The binder covers a patch of the bacterial arsenical resistance operon repressor ArsD where helices meet loops. The surface is largely nonpolar, with exposed backbone and a few polar side chains among the hydrophobic ones.

The target sequence is: MKKLEVFDPAMCCSTGVCGVEVDPVLAQFSADLKWVAEQGIHVERHNLGQEPQAFAANPTVLKEIETGLDRLPIILLDGHVITTGVYPSRQQLAQKLDIKLTLEDKPPVESGSCCTPKSGCC

The starting design, a minibinder of 79 residues, is: SYDEEVERAKREIKRYFFEIMSTKASKRIKYQARFIYRSFLEKYIMWKRRPSKEILRTLRFLLRAQKFLLKGVKRILNQ

Predicted structure:
Amino acid sequence: MKKLEVFDPAMCCSTGVCGVEVDPVLAQFSADLKWVAEQGIHVERHNLGQEPQAFAANPTVLKEIETGLDRLPIILLDGHVITTGVYPSRQQLAQKLDIKLTLEDKPPVESGSCCTPKSGCC
Amino acid sequence: SYDEEVERAKREIKRYFFEIMSTKASKRIKYQARFIYRSFLEKYIMWKRRPSKEILRTLRFLLRAQKFLLKGVKRILNQ
Repeated sequence: MKKLEVFDPAMCCSTGVCGVEVDPVLAQFSADLKWVAEQGIHVERHNLGQEPQAFAANPTVLKEIETGLDRLPIILLDGHVITTGVYPSRQQLAQKLDIKLTLEDKPPVESGSCCTPKSGCC
Repeated sequence: SYDEEVERAKREIKRYFFEIMSTKASKRIKYQARFIYRSFLEKYIMWKRRPSKEILRTLRFLLRAQKFLLKGVKRILNQ
């Protein structure tokens, strides 16, 4: 089973949906990861502000961060870096994970509540 | 000793944090600095209760992360 690991920059929560303001990029990425998990891929997500121990325990992530925190987010597939510094689209995730993407799988616009740095939730 | 290292790290990460906050860095950068510092203080409390190598590794990482954030801020602002 494939394992996707997402390492987010320090933030209140990884979903990007907090309080009054929603970061649509992060909200869409959270929906995309849920879709990836529904395809049978094991997904783990860690953000630096909540789970620094996960970063400290991962030598690949530590090596990437040696050049600075702007390398975040870092996404690993089975321990191998597939993206840095950006949140890939669902199409890009499907391509990198070798998953067929149909029109029914195209992401709906999703909204809800969670913490963001702008909302002061954290 | 490890305790001395941790106390030194606490002083250093505090200095880095306030130095970042004193700059004209963006709100996003200042939020990151706050979350890193808060995470350090939470792990510091855990260290004081029950030291472990895992906690020490995490404290070292958080100190380094805050230093990298400050270095990035200075490079952008002193360009």

The binder's second helix lies against the target loops carrying A10 to C12 and L48 to G49, and reaches target Q53. Its third helix covers the mostly helical stretch from target P52 to L69. Each trial makes one or two replacements in the parent, the best design so far. All structures and outcomes are computed, so each verdict reflects a model's assessment of the interface and not a laboratory measurement.

The first trial combines I36→Q and S39→T in the second helix, and predicted binding is greatly reduced. In the parent, I36 rests against target L48 and S39 forms a hydrogen bond to the backbone of target G49. The variant cannot be placed reliably on the target. An amide may be a poor partner for leucine, or threonine's added methyl may crowd the loop, but the two effects cannot be separated.

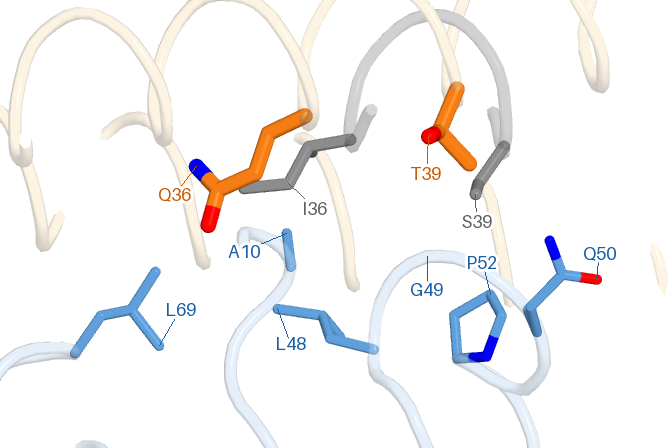
I36→Q and S39→T near target A10, L48, G49 and P52, with old side chains in gray, new ones in orange and target residues in blue. Each close-up shows one of several predicted models, with close polar atoms joined by dashes; the description keeps to bonds found in a majority of the models.

With F35→L, also in the second helix, the design is predicted to bind much more tightly. Phenylalanine lies across target A10, M11 and C12, while leucine keeps to A10 and M11. The gain therefore does not come from covering more of the loop. A smaller, more adaptable side chain may simply fit there better than a rigid ring. This variant becomes the parent.

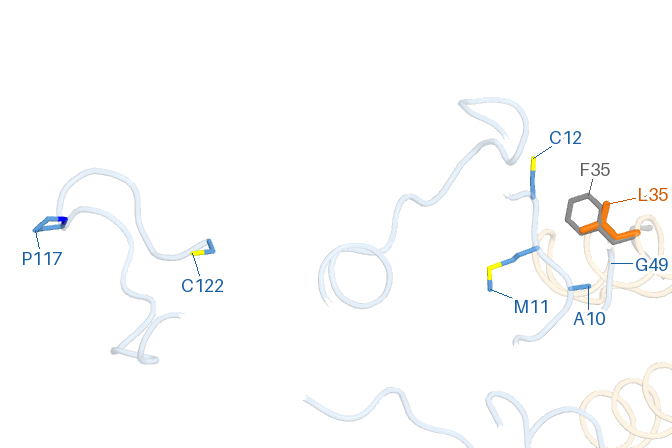
F35→L beside target A10, M11, C12 and G49.

Farther along the same helix, K43→N leaves predicted binding about unchanged. Lysine's hydrogen bond to target Q53 disappears, and the shorter asparagine only grazes target P52. That bond appears dispensable, at least when asparagine takes the position. The parent keeps K43.

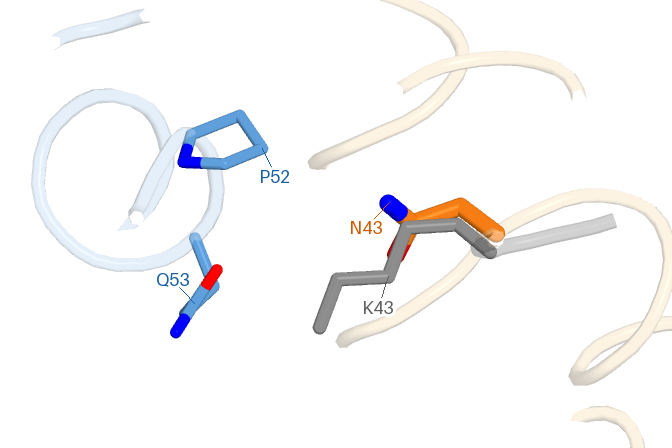
K43→N with target P52 and Q53.

In the third helix, R57→W makes the design much less likely to bind, by the model. Arginine lies against target A56, which tryptophan hardly reaches, and a contact gained between binder Q32 and target A10 does not compensate. Arginine can offer its flexible hydrocarbon stem to a surface while keeping its charge in water, an arrangement that a bulky indole probably cannot copy.

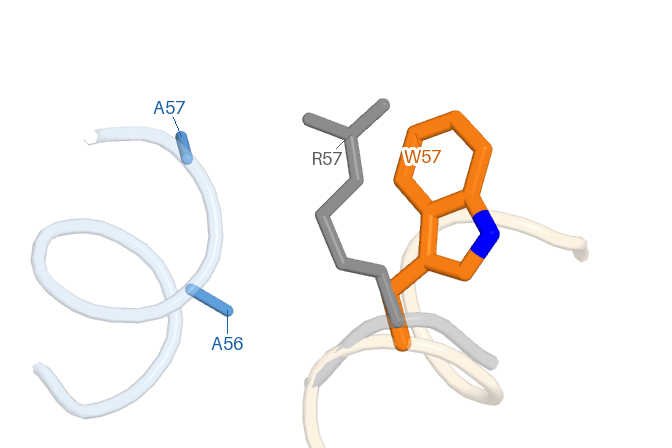
R57→W next to target A56 and A57.

The neighbouring replacement T58→A sharply reduces predicted binding. Threonine meets both P52 and Q53 of the target, whereas alanine retains only P52. Binder R57 also loses target A56, while in the second helix Q32 gains packing and a backbone hydrogen bond at target A10, and S39 settles against target G49. The pattern suggests that threonine helps seat the third helix, and that new contacts on the second are no substitute.

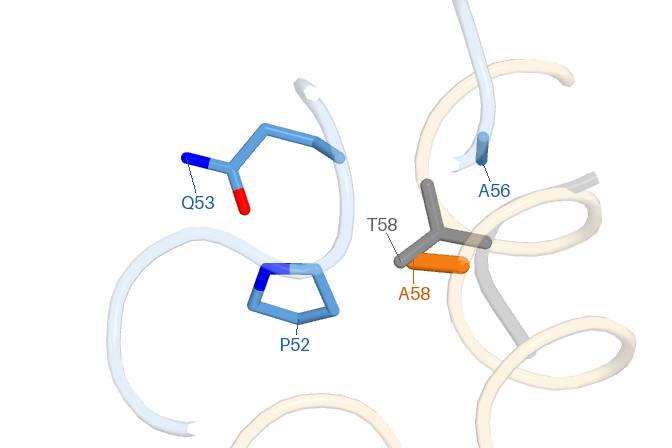
T58→A with target P52, Q53 and A56.

The next trial pairs F61→L with A65→R in the third helix, and the variant is predicted to bind far more weakly. The parent's F61 sits in a hydrophobic pocket lined by target L48, P52, F55, A56, L62 and I65, and its A65 touches target L69. No dependable bound arrangement emerges for the variant. Leucine may underfill the pocket, and a long, charged arginine may not fit where a methyl group did. Either could account for the loss.

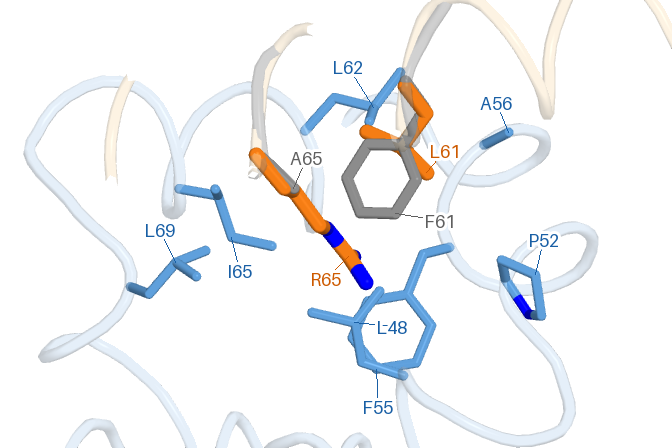
F61→L and A65→R, laid onto the parent's pose, among target L48, P52, F55, I65 and L69.

Back in the second helix, predicted binding is reduced by K43→S. Serine gives up the hydrogen bond to target Q53 and finds no lasting contact of its own, and binder T58 loses its hold on Q53 too. Since asparagine is tolerated without the bond, the cost may lie in withdrawing from this part of the target more completely.

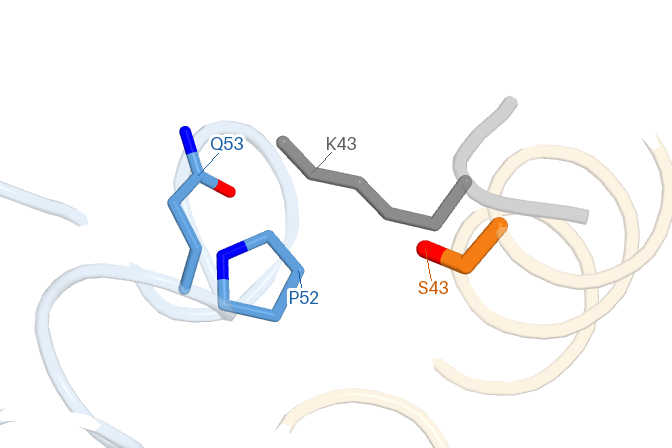
K43→S near target P52 and Q53.

Shortening a second-helix side chain by one carbon, I36→V, makes no appreciable difference to predicted binding. Isoleucine packs against target L48, while valine only brushes L48 and A10. Elsewhere, binder F68 trades target I65 for G68. Looser contact seems acceptable here from a side chain that stays nonpolar, but I36 remains in the parent.

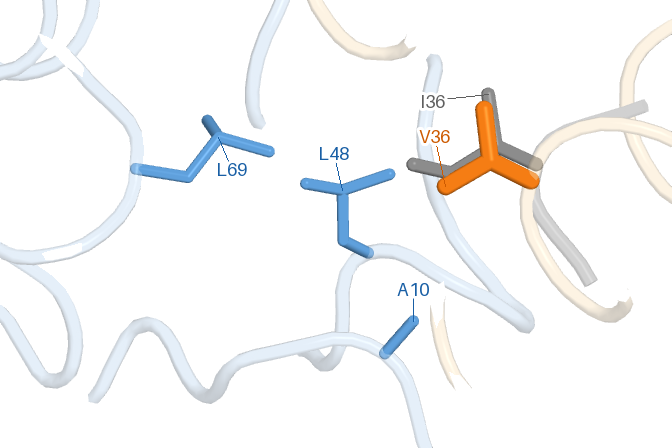
I36→V with target A10, L48 and L69.

One helical turn away, S39→A improves predicted binding. Serine's hydrogen bond to the backbone of target G49 gives way to light contact with target L48, G49 and P52. Binder Q32 now packs against target P9 and A10 and bonds to the A10 backbone. A hydroxyl must shed water to enter an interface, and its bond here may not repay that cost; alanine also favors a helix. The new parent carries L35 and A39.

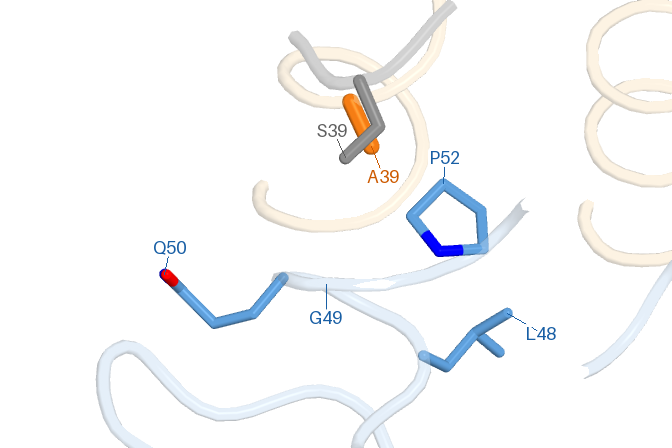
S39→A beside target L48, G49, Q50 and P52.

After Y31→V, earlier in the second helix, predicted binding is much the same. Tyrosine only skims target A10, M11 and C12, and valine makes no persistent contact. Binder Q32 loses its contact with target P9 and its hydrogen bond to A10, which suggests that neither these nor the tyrosine ring contribute much. The replacement is not kept.

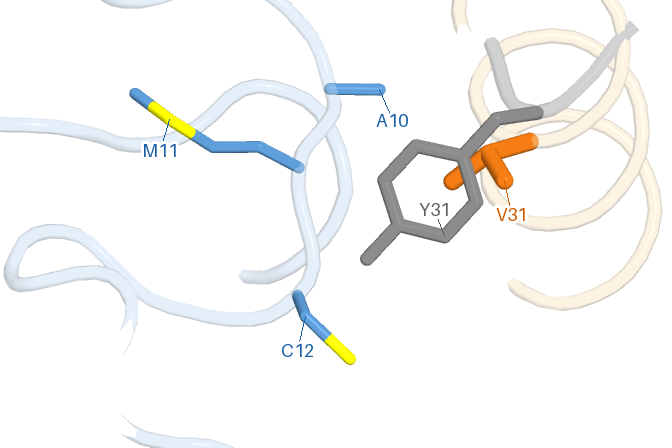
Y31→V alongside target A10, M11 and C12.

Made together in the third helix, L62→H and R75→K leave the design far less likely to bind, by the model. In the parent, binder L62 rests on target P52, and R75 has only glancing contact with target D70. The model finds no convincing placement for the variant. A polar histidine against the nonpolar proline ring is the likelier cause, since lysine preserves the charge at a marginal contact, but neither replacement is tested alone.

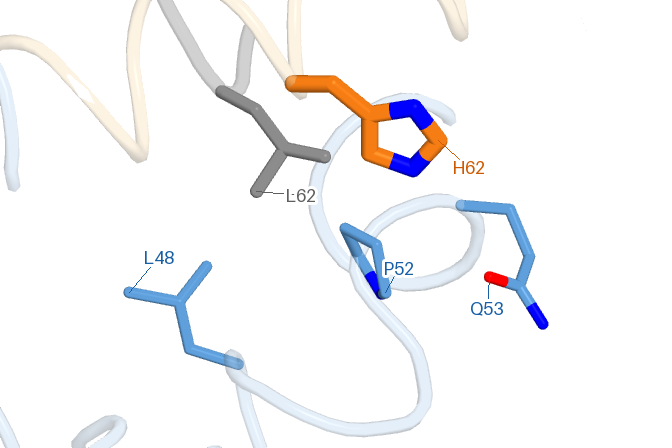
Binder L62→H with target L48, P52 and Q53.

F68→K, in the third helix, has little effect on predicted binding. Lysine lies against target I65 and E66 just as phenylalanine does, although binder Q32 loses its contacts with target P9 and A10. Lysine's methylene groups can plausibly stand in for the ring, with its charge accommodated near the glutamate. The parent stays as it is.

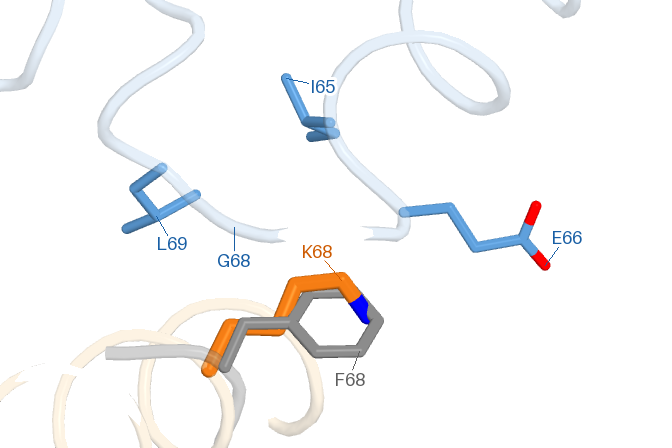
F68→K near target I65, E66, G68 and L69.

The single replacement F61→H greatly reduces predicted binding. Phenylalanine fills the pocket around target L48, F55 and I65, and with histidine the binder has no well-defined position. Histidine is also flat and aromatic, so ring shape alone seems insufficient. Its nitrogens need hydrogen-bond partners, which these hydrocarbon side chains cannot supply.

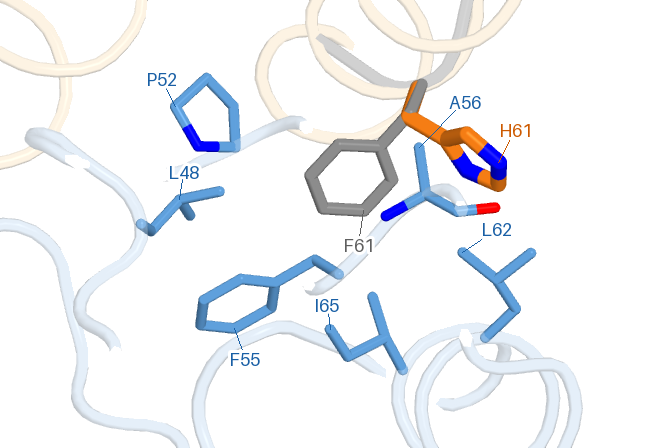
F61→H, laid onto the parent's pose, among target L48, P52, F55, A56, L62 and I65.

With F68→M, the design is predicted to bind about as tightly as the parent. Methionine preserves the contacts with target I65 and E66, while binder Q32 slips off target P9. Like lysine, it suggests that this site has no particular need for an aromatic ring. It is not carried forward.

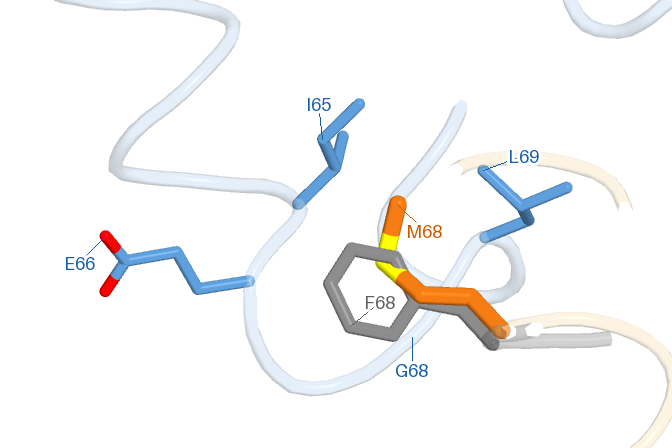
F68→M beside target I65, E66, G68 and L69.

F61→D gives a variant predicted to bind much more weakly. The ring that spans the pocket from target L48 to I65 is exchanged for a short carboxylate, and the model no longer settles on a complex. Aspartate would probably leave much of the space empty while burying a charge with no partner.

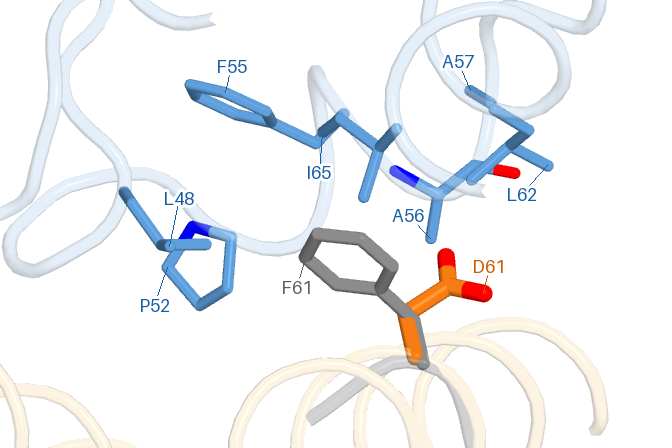
F61→D, laid onto the parent's pose, with target L48, P52, F55, A56, L62 and I65.

When L35→V and K43→A are combined in the second helix, predicted binding is reduced. Valine keeps target A10 but loses M11, against which binder Y31 now packs. Alanine cannot make lysine's hydrogen bond to target Q53 and has no stable contact, and binder Q32 lets go of target P9 and A10. The result resembles that of serine at position 43, though the shorter reach of valine may also contribute.

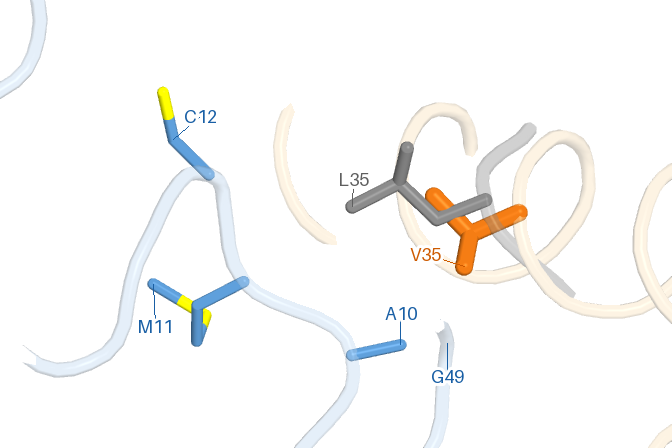
L35→V with target A10, M11, C12 and G49.

A trial spanning both helices, Y31→M with F68→L, improves predicted binding. Where tyrosine skims target A10 to C12, methionine grazes only C12. Leucine leaves phenylalanine's partners, target I65 and E66, for target L69, and binder Q32 loses target P9 and its hydrogen bond to A10. The leucine pairing is a plausible hydrophobic gain, but the credit cannot be assigned to either replacement alone. Both pass into the parent.

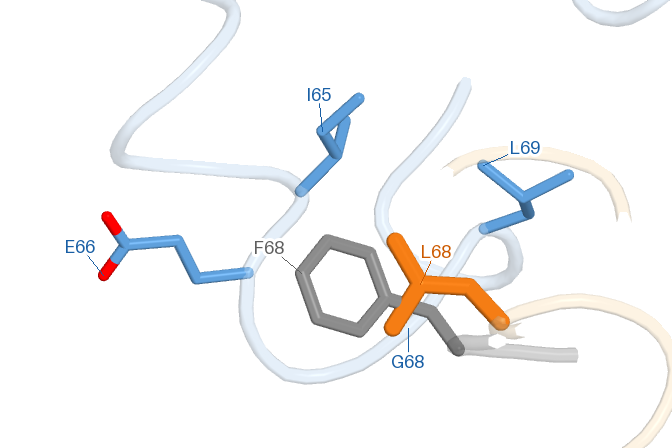
F68→L near target I65, E66, G68 and L69.

Predicted binding holds roughly steady with L35→K. Leucine's packing on target A10 and M11 becomes a light touch on A10, M11, C12 and G49. Binder M31 gains contact with target M11, while binder I36 loses target L48. Tolerance of a charge suggests that position 35 is partly open to water, and M31 may take over some of the packing. The parent retains L35.

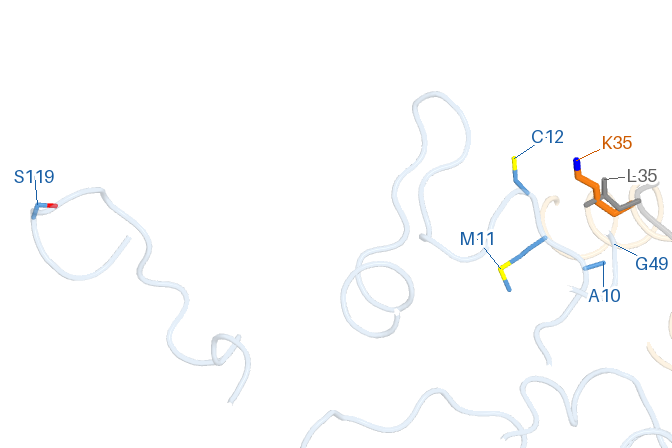
L35→K beside target A10, M11, C12 and G49.

In the third helix, F61→M leaves predicted binding essentially unchanged. Methionine reaches target L48, P52, F55, A56 and L62, missing only I65 among phenylalanine's partners. Binder R57 loses target A56 and A57, and binder L68 loses target L69, without evident cost. A long, pliable nonpolar chain can apparently fill this pocket where histidine and aspartate cannot. F61 stays.

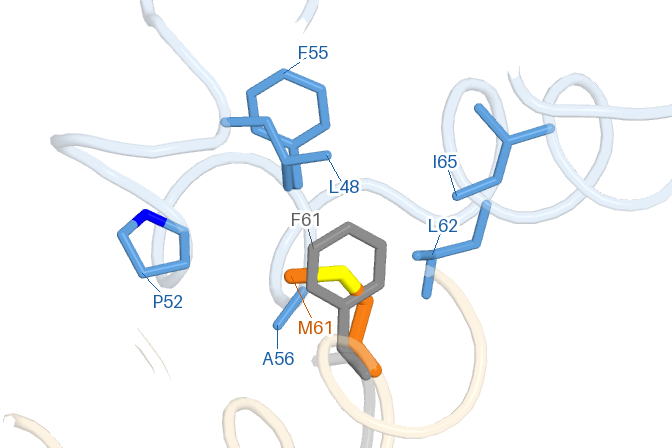
F61→M among target L48, P52, F55, A56, L62 and I65.

The best design of the series carries Y31→M, F35→L, S39→A and F68→L. It is predicted to bind much more tightly than the starting design, and its interface is modelled with confidence.

Its sequence is: SYDEEVERAKREIKRYFFEIMSTKASKRIKMQARLIYRAFLEKYIMWKRRPSKEILRTLRFLLRAQKLLLKGVKRILNQ

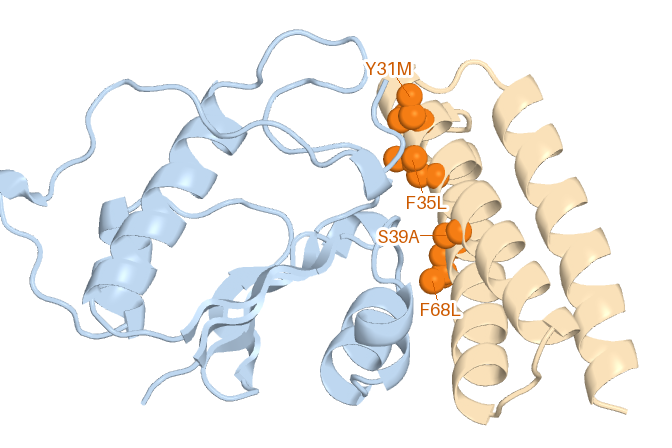
The whole final complex, with the target in pale blue, the binder in pale orange and binder M31, L35, A39 and L68 as orange spheres.

The predictions favor a binder that places a large nonpolar side chain at position 61, phenylalanine or methionine, in the pocket formed by target L48, P52, F55, A56, L62 and I65. Around it, the third helix does best with threonine at 58 against target P52 and Q53, and arginine at 57 over target A56. Binder L62 covers target P52, and binder A65, L68 and L69 gather around target L69, although positions 62 and 65 are varied only in paired replacements and position 69 not at all. Position 68 is permissive, accepting phenylalanine, methionine or lysine, with leucine favored in company with M31.

On the second helix, the predictions prefer modest side chains against the target's loops: leucine over phenylalanine at 35 beside target A10 and M11, with lysine also tolerated, isoleucine or valine at 36 by target L48, and alanine over serine at 39 near target G49. Position 43 is best served by lysine or asparagine, which still reach target Q53 or P52.

The replacements to avoid, by the model, are polar or charged residues at 61, tryptophan at 57, alanine at 58 and serine at 43. Paired trials also cast suspicion on polar or charged groups at 36, 62 and 65. Across this surface, predicted binding depends more on well-fitted nonpolar contact than on any single hydrogen bond.